Interviewer: Which surface of the target, a bacterial orotate phosphoribosyltransferase, does this 79-residue minibinder cover? Here are the sequences.

Target: MSAEARAQLAADIDAAARLTGSFRLRSGAQATEYFDKYRFEADPRLLARVAKAMVLLVPDEVEVLAGVELGGVPIATAMSLFNGRPAAFVRKEAKTYGTCLAVEGGDLRGKHVAIIEDVISTGGAVRDAKARLDEVGAITVAVVCAVWRADRPPAIEGLDIPVFAALTLADLKPR

Starting binder: SEEKIEEFKAAKKGAKDEATAEFKAEHGLSDDDPDTEETKELRRMLKSKLNDIDEEWGFDYIILKAELEKQEAEEAANQ

The two are predicted to dock like this:
């Protein structure tokens, strides 16, 4: 993705996701701006542009795109339509019925998988998703996210797996 | 300011401590319980719940830092 295309995508995601007003954070602190990631995921044109950018980051050996519930699922689906790799879906909790699995979308045993996320801040959901993928015999080789929303370089604590981000926090600060 | 950041961190710890206590009470889980398939899954579920709190509060943390930076810039521009 060119520098110009990256800058335009970042501006469009920011415009879609940024809310201004009066917001109470979980701590009770007040803020005048908020970031609503689902606003860009719900826009079909923006979702497609994000998915196209992310497909370029997927290593060649990856066979399956594993979307993490919920925000990773629509992105993994869109990426699957663009590059022909099958998608899989990682639940937060295993089902108590049917297959009783936390990983949906077919047999991943021995398959090379990329974990697909929308926005990562701490990476805890990625660690959880990898554990679920390990349980089904999948081999996780990469993490690909739309936005790395943290003040540190893209990496998941406790995992020795590369993290590729289409955009970082710095890309979303037009100053 | 550092005071606002420390308040945020204390509130996050409180939220995680409360979630842990509620989970343990709901499932009858004790730190002293032996490792069985059931207790291993419960501990994994608790860890996942705490990871969710970390992620959600991480989003808020970035918003808080941006708000504090904005306030500092406005103060500097007024000096």

Designer: Its second helix lies across the target's Leu25 to Tyr34 stretch, the Ser121 to Gly123 loop and the charged helix that follows. All structures and binding effects here are computed, and none is measured. Each mutant is compared with the parent, the best design so far.

Interviewer: Binder Glu69 has no steady contact. What would you anticipate from p.Glu69Tyr?

Designer: A predicted decline. Tyr69 finds no lasting partner either, and binder Phe59 shifts from target Val119 and Ser121 to Phe35 and Arg149. The contacts don't explain the loss.

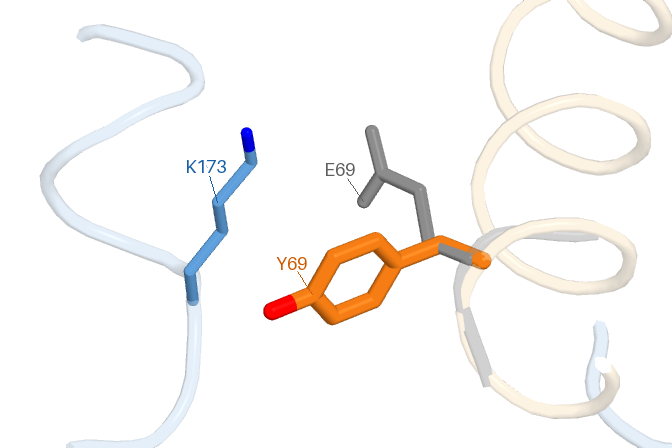
The p.Glu69Tyr site with target Lys173, showing the old side chain in gray, the new in orange and the target in blue. The close-ups each come from a single predicted structure, whose polar contacts are dashed; only those that persist from model to model count as bonds in the text.

Interviewer: Glu56 pairs with target Arg26, Ile62 rests on target Arg149 and Leu169, and Lys70 hydrogen-bonds to target Thr32. Is p.Glu56Gln + p.Ile62Val + p.Lys70Arg stronger or weaker?

Designer: Neither; predicted binding is comparable, so the parent stays. Binder Gln56 and Lys65 lose salt bridges, Arg70 gains one with target Glu33, and Val62 keeps the same neighbours. These changes may cancel.

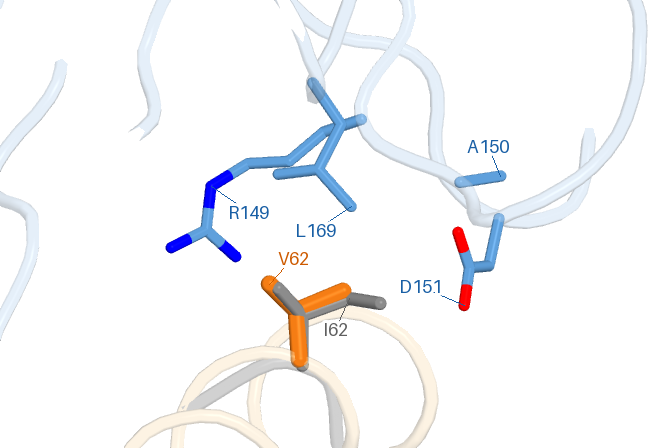
The p.Ile62Val substitution beside target Arg149, Asp151 and Leu169.

Interviewer: Glu55 hydrogen-bonds to target Ser121, Thr122 and Gly123. Does p.Glu55Asp retain less affinity?

Designer: No, it is predicted to hold more, and becomes the parent. Asp55 bonds to the target backbone at Gly123, Gly124 and Ala125, while binder Asp54 engages target Thr122 and Arg127. The shorter side chain probably seats its carboxylate better at the start of the target helix, where exposed backbone amides welcome negative charge.

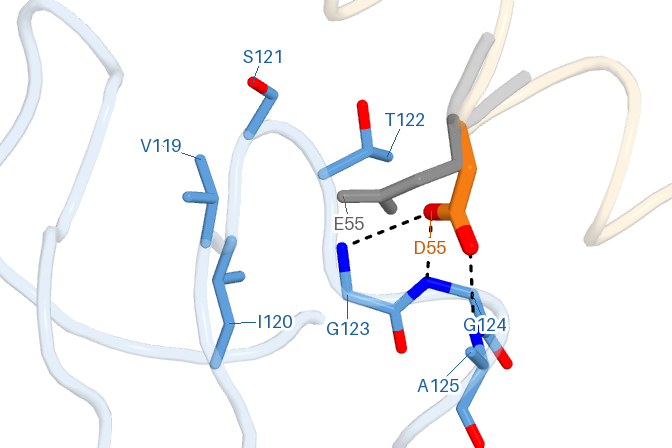
The p.Glu55Asp substitution with target Val119 through Ala125.

Interviewer: Phe8 touches target Ser27, Arg44 pairs with target Glu135 near Arg132, and Glu56 pairs with target Arg26. Would p.Phe8Trp + p.Arg44Leu + p.Glu56Asp loosen the hold?

Designer: Yes, the modelled hold loosens. Asp56 keeps its salt bridge, but Trp8 and Leu44 only graze their partners. Either loss could contribute.

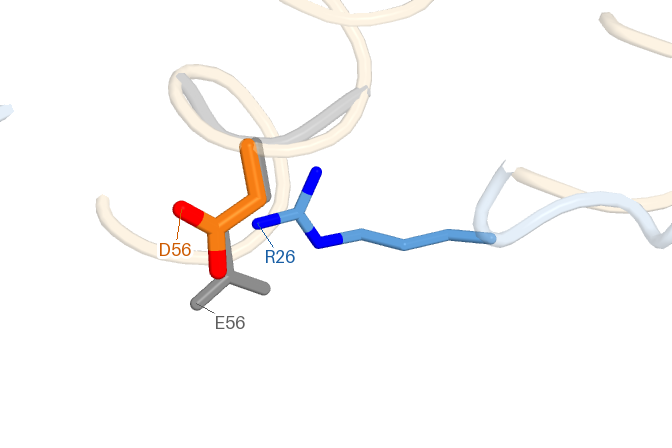
The p.Glu56Asp substitution beside target Arg26.

Interviewer: Ser48 hydrogen-bonds to target Asp128, and Phe59 now lies against target Tyr34 and Phe35. Glu56 and Lys70 still meet target Arg26 and Thr32. Would p.Ser48Asp + p.Glu56Gln + p.Phe59Glu + p.Lys70Arg bind less well?

Designer: No, it is expected to bind better, and all four substitutions carry forward. Asp48 forms a salt bridge with target Arg132 despite nearby Asp128, and Arg70 forms one with target Glu33. Gln56 stays against target Arg26, while Glu59 just brushes target Ser121. The new charge pairs may help, though no substitution is isolated.

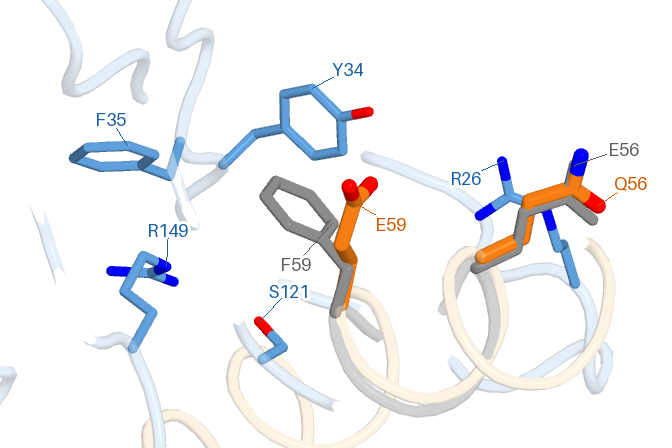
The p.Phe59Glu + p.Glu56Gln substitutions with target Arg26, Tyr34, Phe35 and Ser121.

Interviewer: Asp54 engages target Thr122 and Arg127, Ile62 sits on target Arg149 and Leu169, and Ile63 on target Leu25 and Tyr34. What do you anticipate from p.Asp54Asn + p.Ile62Pro + p.Ile63Ala?

Designer: A large predicted decline. Asn54 loses the salt bridge, Pro62 leaves target Leu169, and Ala63 offers the same neighbours less surface. Proline may also distort the helix, which would fit binder Asp52 losing target Lys92.

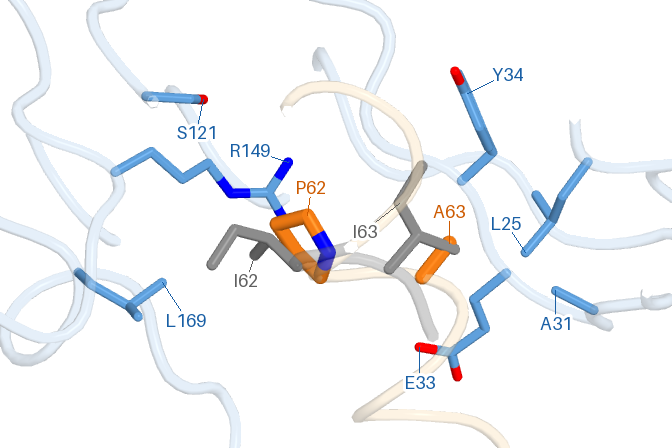
The p.Ile63Ala + p.Ile62Pro substitutions with target Leu25, Tyr34, Arg149 and Leu169.

Interviewer: Arg44 lies by target Arg132 and Glu135, Asp48 pairs with that Arg132, and Trp57 covers target Arg26 and Ser27. Is p.Arg44Gln + p.Asp48Glu + p.Trp57Tyr stronger or weaker?

Designer: Stronger, by prediction, and it becomes the parent. Glu48 keeps the salt bridge and reaches the backbone of target Leu101. Gln44 makes only glancing contact, and Tyr57 takes over the tryptophan's role. Binder His27 gains target Tyr97 and binder Glu41 pairs with target Arg132, though binder Asp54 loses its salt bridge. Longer reach and less repulsion around Arg132 may both help.

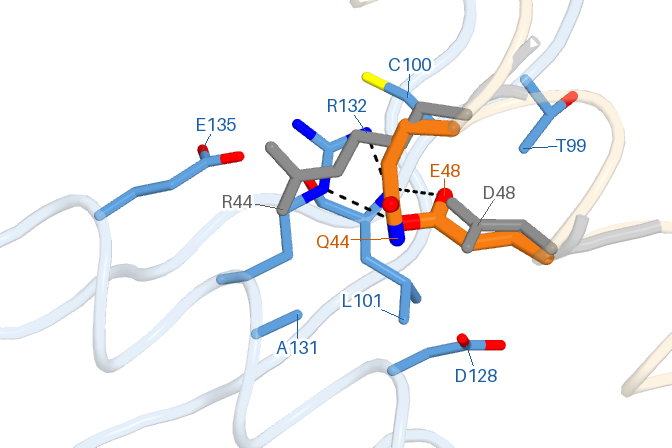
The p.Asp48Glu + p.Arg44Gln substitutions with target Leu101, Asp128, Arg132 and Glu135.

Interviewer: Gln44 skims target Arg132, and Ile63 rests on target Leu25 and Tyr34. His27 and Glu67 hydrogen-bond to target Tyr97 and Thr32, respectively. Does p.His27Leu + p.Gln44Tyr + p.Ile63Phe + p.Glu67Tyr retain less affinity?

Designer: Yes, far less in the prediction. Leu27 and Tyr67 keep their neighbours without the hydrogen bonds. Tyr44 lies on target Arg132 and Glu135, and Phe63 spreads to target Glu33, Phe35 and Arg149. Extra bulk apparently fails to replace polar fit, but the blame can't be divided.

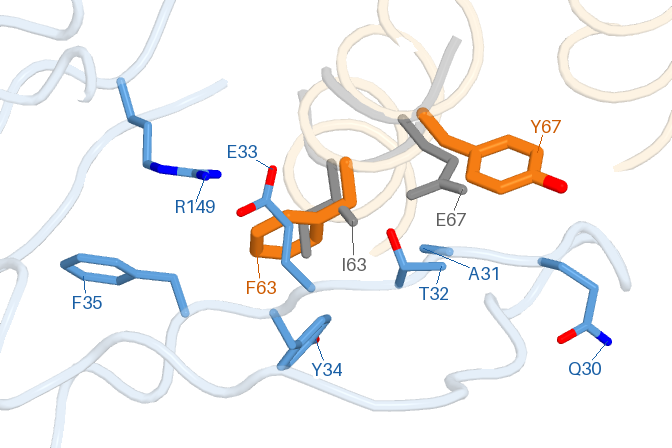
The p.Ile63Phe + p.Glu67Tyr substitutions with target Gln30 through Phe35 and Arg149.

Interviewer: Asn51 hydrogen-bonds to target Arg127 and Asp128, Asp52 pairs with target Lys92, and Glu67 bonds to target Thr32. Would p.Asn51Gln + p.Asp52Glu + p.Glu67Tyr loosen the hold?

Designer: Yes, the predicted hold loosens greatly, and no reliable bound arrangement emerges. Longer side chains might overshoot their partners, and Tyr67 recurs from the previous mutant, but there are no trustworthy contacts to judge by.

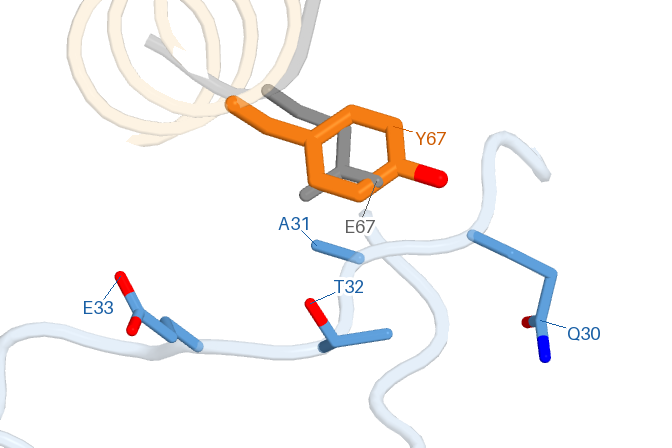
The p.Glu67Tyr substitution with target Gln30 through Glu33.

Interviewer: Glu41 pairs with target Arg132, Lys47 grazes target Asp128, and Glu59 grazes target Lys37 and Ser121. Would p.Glu41Asp + p.Lys47Tyr + p.Glu59Met bind less well?

Designer: Yes, less well in the model. Tyr47 bonds to target Arg127 and Met59 meets target Val119 and Ser121. However, Asp41 loses steady contact, and binder His27 and Met45 leave target Tyr97 and Gly98. Losses at that end may outweigh the gains.

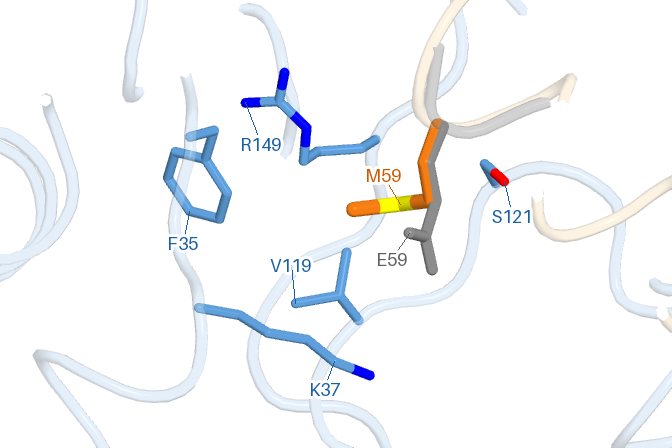
The p.Glu59Met substitution with target Lys37, Val119 and Ser121.

Interviewer: Met45 rests on target Gly98 and Cys100, and Glu48 links target Leu101 and Arg132. Asp60 grips target Arg26, while Leu64 brushes target Leu25 and Ala29. What would you anticipate from p.Met45Trp + p.Glu48Ala + p.Asp60His + p.Leu64Asn?

Designer: A steep predicted decline, with no dependable placement of the binder. Removing the carboxylates that pair with target arginines is a plausible cause, though crowding by Trp45 could also matter.

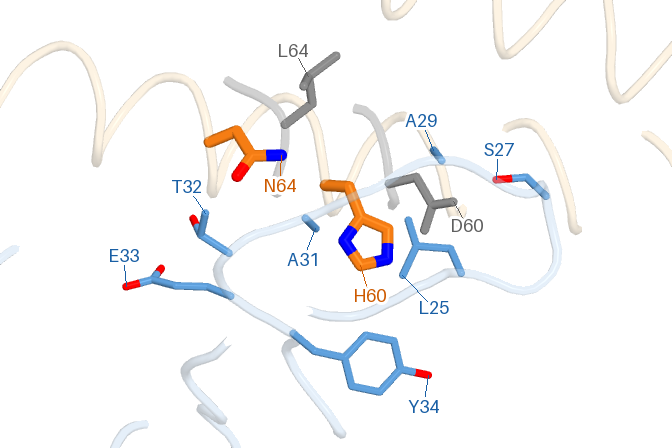
The p.Asp60His + p.Leu64Asn substitutions with target Leu25, Ser27, Ala29 and Tyr34.

Interviewer: Asp60 touches target Leu25 and binds both the backbone and the charged side chain of target Arg26. Is p.Asp60Tyr alone stronger or weaker?

Designer: Predicted to be much weaker, again without a credible complex. This isolates position 60, which seems to need a compact carboxylate that accepts a backbone hydrogen bond while pairing with arginine.

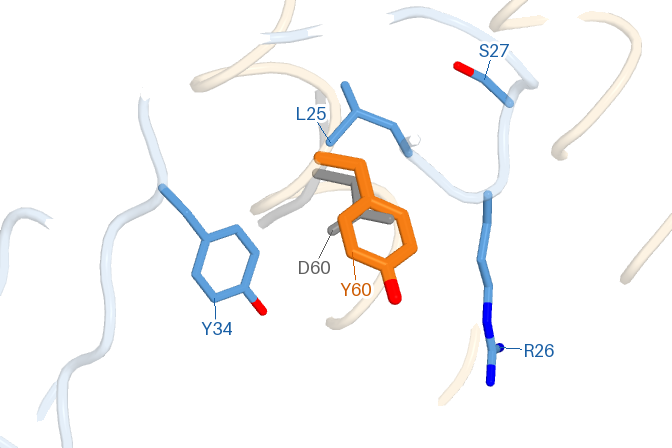
The p.Asp60Tyr substitution with target Leu25, Arg26, Ser27 and Tyr34.

Interviewer: Glu48 bonds to the backbone of target Leu101 and pairs with target Arg132. Does p.Glu48Trp retain less affinity?

Designer: Yes, its computed affinity is lower. Trp48 lies against target Asp128 and Arg132 without either polar link, and binder His27 loses target Tyr97. Packing alone seems a poor replacement for the acid.

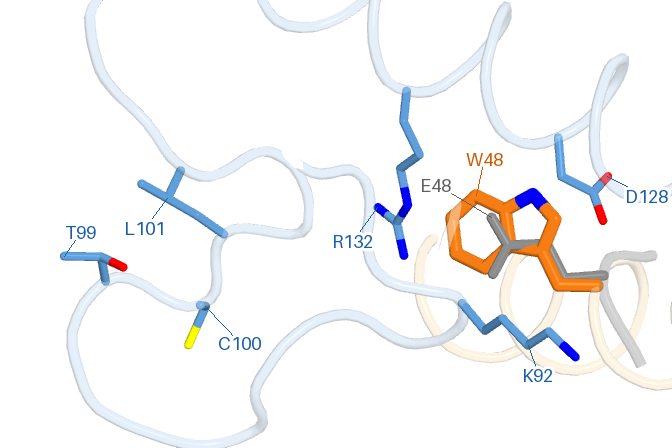
The p.Glu48Trp substitution with target Leu101, Asp128 and Arg132.

Interviewer: Tyr57 covers target Arg26 and Ser27. Would p.Tyr57Phe loosen the hold?

Designer: No, the predicted hold is essentially unchanged, and the parent stays. Phe57 covers the same residues, suggesting that the hydroxyl adds little.

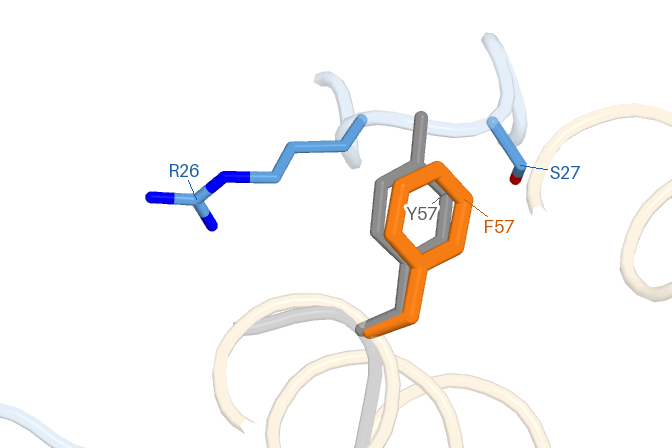
The p.Tyr57Phe substitution beside target Arg26 and Ser27.

Interviewer: Glu48, Asp52 and Asp60 pair with target Arg132, Lys92 and Arg26, respectively, and the backbone of Asp54 bonds to target Thr122. Would p.Glu48Asn + p.Asp52Thr + p.Asp54Pro + p.Asp60Leu bind less well?

Designer: Yes, far less well by prediction, and its position on the target is uncertain. Losing Asp60 might suffice, but other acids go too, and proline may bend the helix.

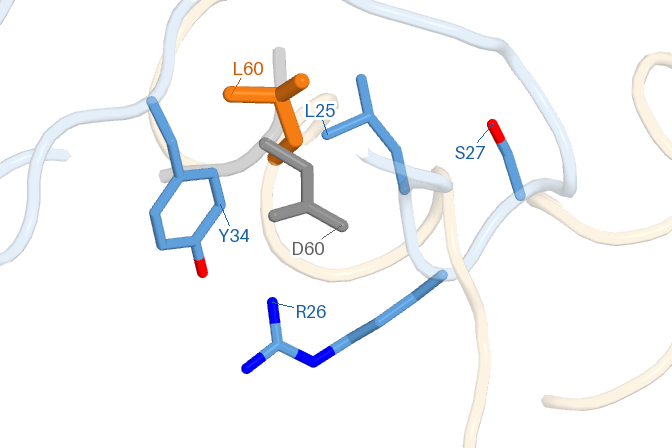
The p.Asp60Leu substitution, with the mutant laid onto the parent's pose, near target Leu25, Arg26, Ser27 and Tyr34.

Interviewer: Asp55 bonds to the backbone of target Gly124 and Ala125. What do you anticipate from p.Asp55Glu?

Designer: A decline in predicted binding. Glu55 loses those bonds and approaches the like charge of target Glu117, while binder Asn51 loses its bond to target Arg127. Substitutions in both directions now suggest that the shorter acid fits better.

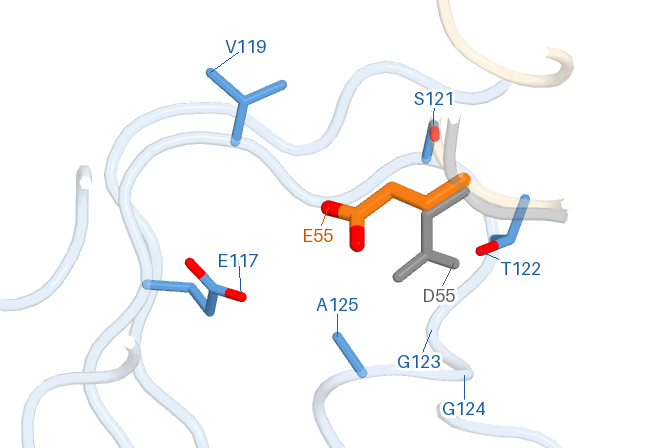
The p.Asp55Glu substitution with target Glu117 and Ser121 through Ala125.

Interviewer: His27 rests on target Tyr97 and bonds to its backbone. Is p.His27Ile stronger or weaker?

Designer: Neither; it is modelled as comparable, so His27 stays. Ile27 keeps only the packing, while binder Leu42 and Met45 pick up target Tyr97 and Lys95, perhaps compensating for the lost bond.

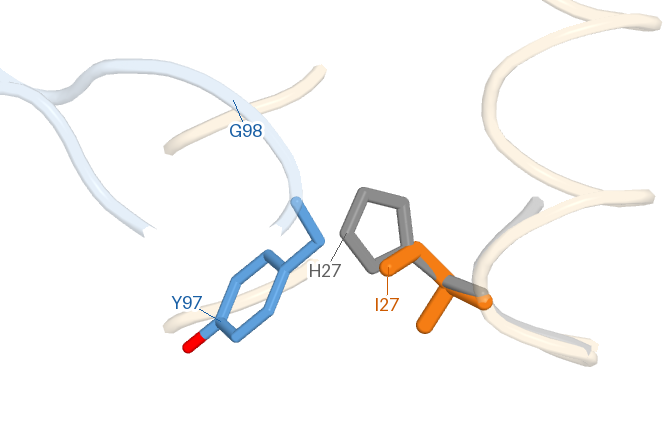
The p.His27Ile substitution beside target Tyr97 and Gly98.

Interviewer: His27 meets target Tyr97, Ile63 meets target Leu25 and Tyr34, and Arg70 pairs with target Glu33. Does p.His27Leu + p.Ile63Phe + p.Arg70Tyr retain less affinity?

Designer: Yes, much less is predicted. Leu27 still touches target Tyr97, Phe63 moves off target Leu25 toward Phe35 and Arg149, and Tyr70 has no steady partner. Both mutants containing Phe63 fare badly, and position 27 tolerates isoleucine, so I suspect the ring is too bulky. It never appears without Leu27, though.

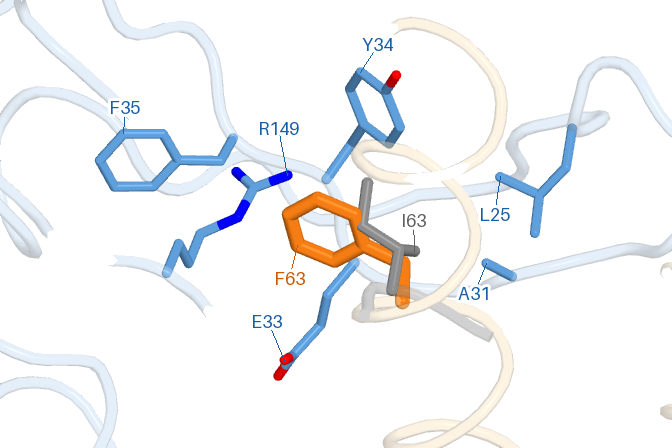
The p.Ile63Phe substitution with target Leu25, Tyr34, Phe35 and Arg149.

Interviewer: Which design is best overall?

Designer: The current parent, predicted to bind far better than the start, with a confidently modelled interface. It carries p.Arg44Gln + p.Ser48Glu + p.Glu55Asp + p.Glu56Gln + p.Trp57Tyr + p.Phe59Glu + p.Lys70Arg.

Its sequence is: SEEKIEEFKAAKKGAKDEATAEFKAEHGLSDDDPDTEETKELRQMLKEKLNDIDDQYGEDYIILKAELERQEAEEAANQ

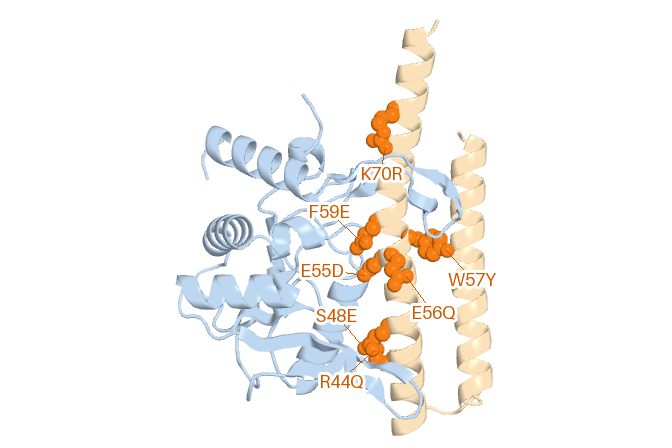
The whole final complex, with the target pale blue, the binder pale orange and side chains that differ from the start as orange spheres.

Interviewer: What does this target want from a binder?

Designer: The predictions favor well-placed acids along the second helix. Single substitutions support Asp60 against target Arg26, the short Asp55 against the target backbone at Gly124 and Ala125, and Glu48 reaching target Leu101 and Arg132.

With less direct evidence, they favor Asn51 at target Arg127 and Asp128, Asp52 at target Lys92, Glu67 at target Thr32, and Arg70 at target Glu33. Medium aliphatic side chains suit binder position 62, against target Leu169, and 63, against target Leu25 and Tyr34. Binder position 57 accepts tyrosine or phenylalanine, and 27 accepts histidine or isoleucine.

They disfavor replacing the key acids with large rings, lengthening Asp55 and, probably, putting proline in this helix or phenylalanine at 63. Touching more of the target does not by itself improve predicted binding.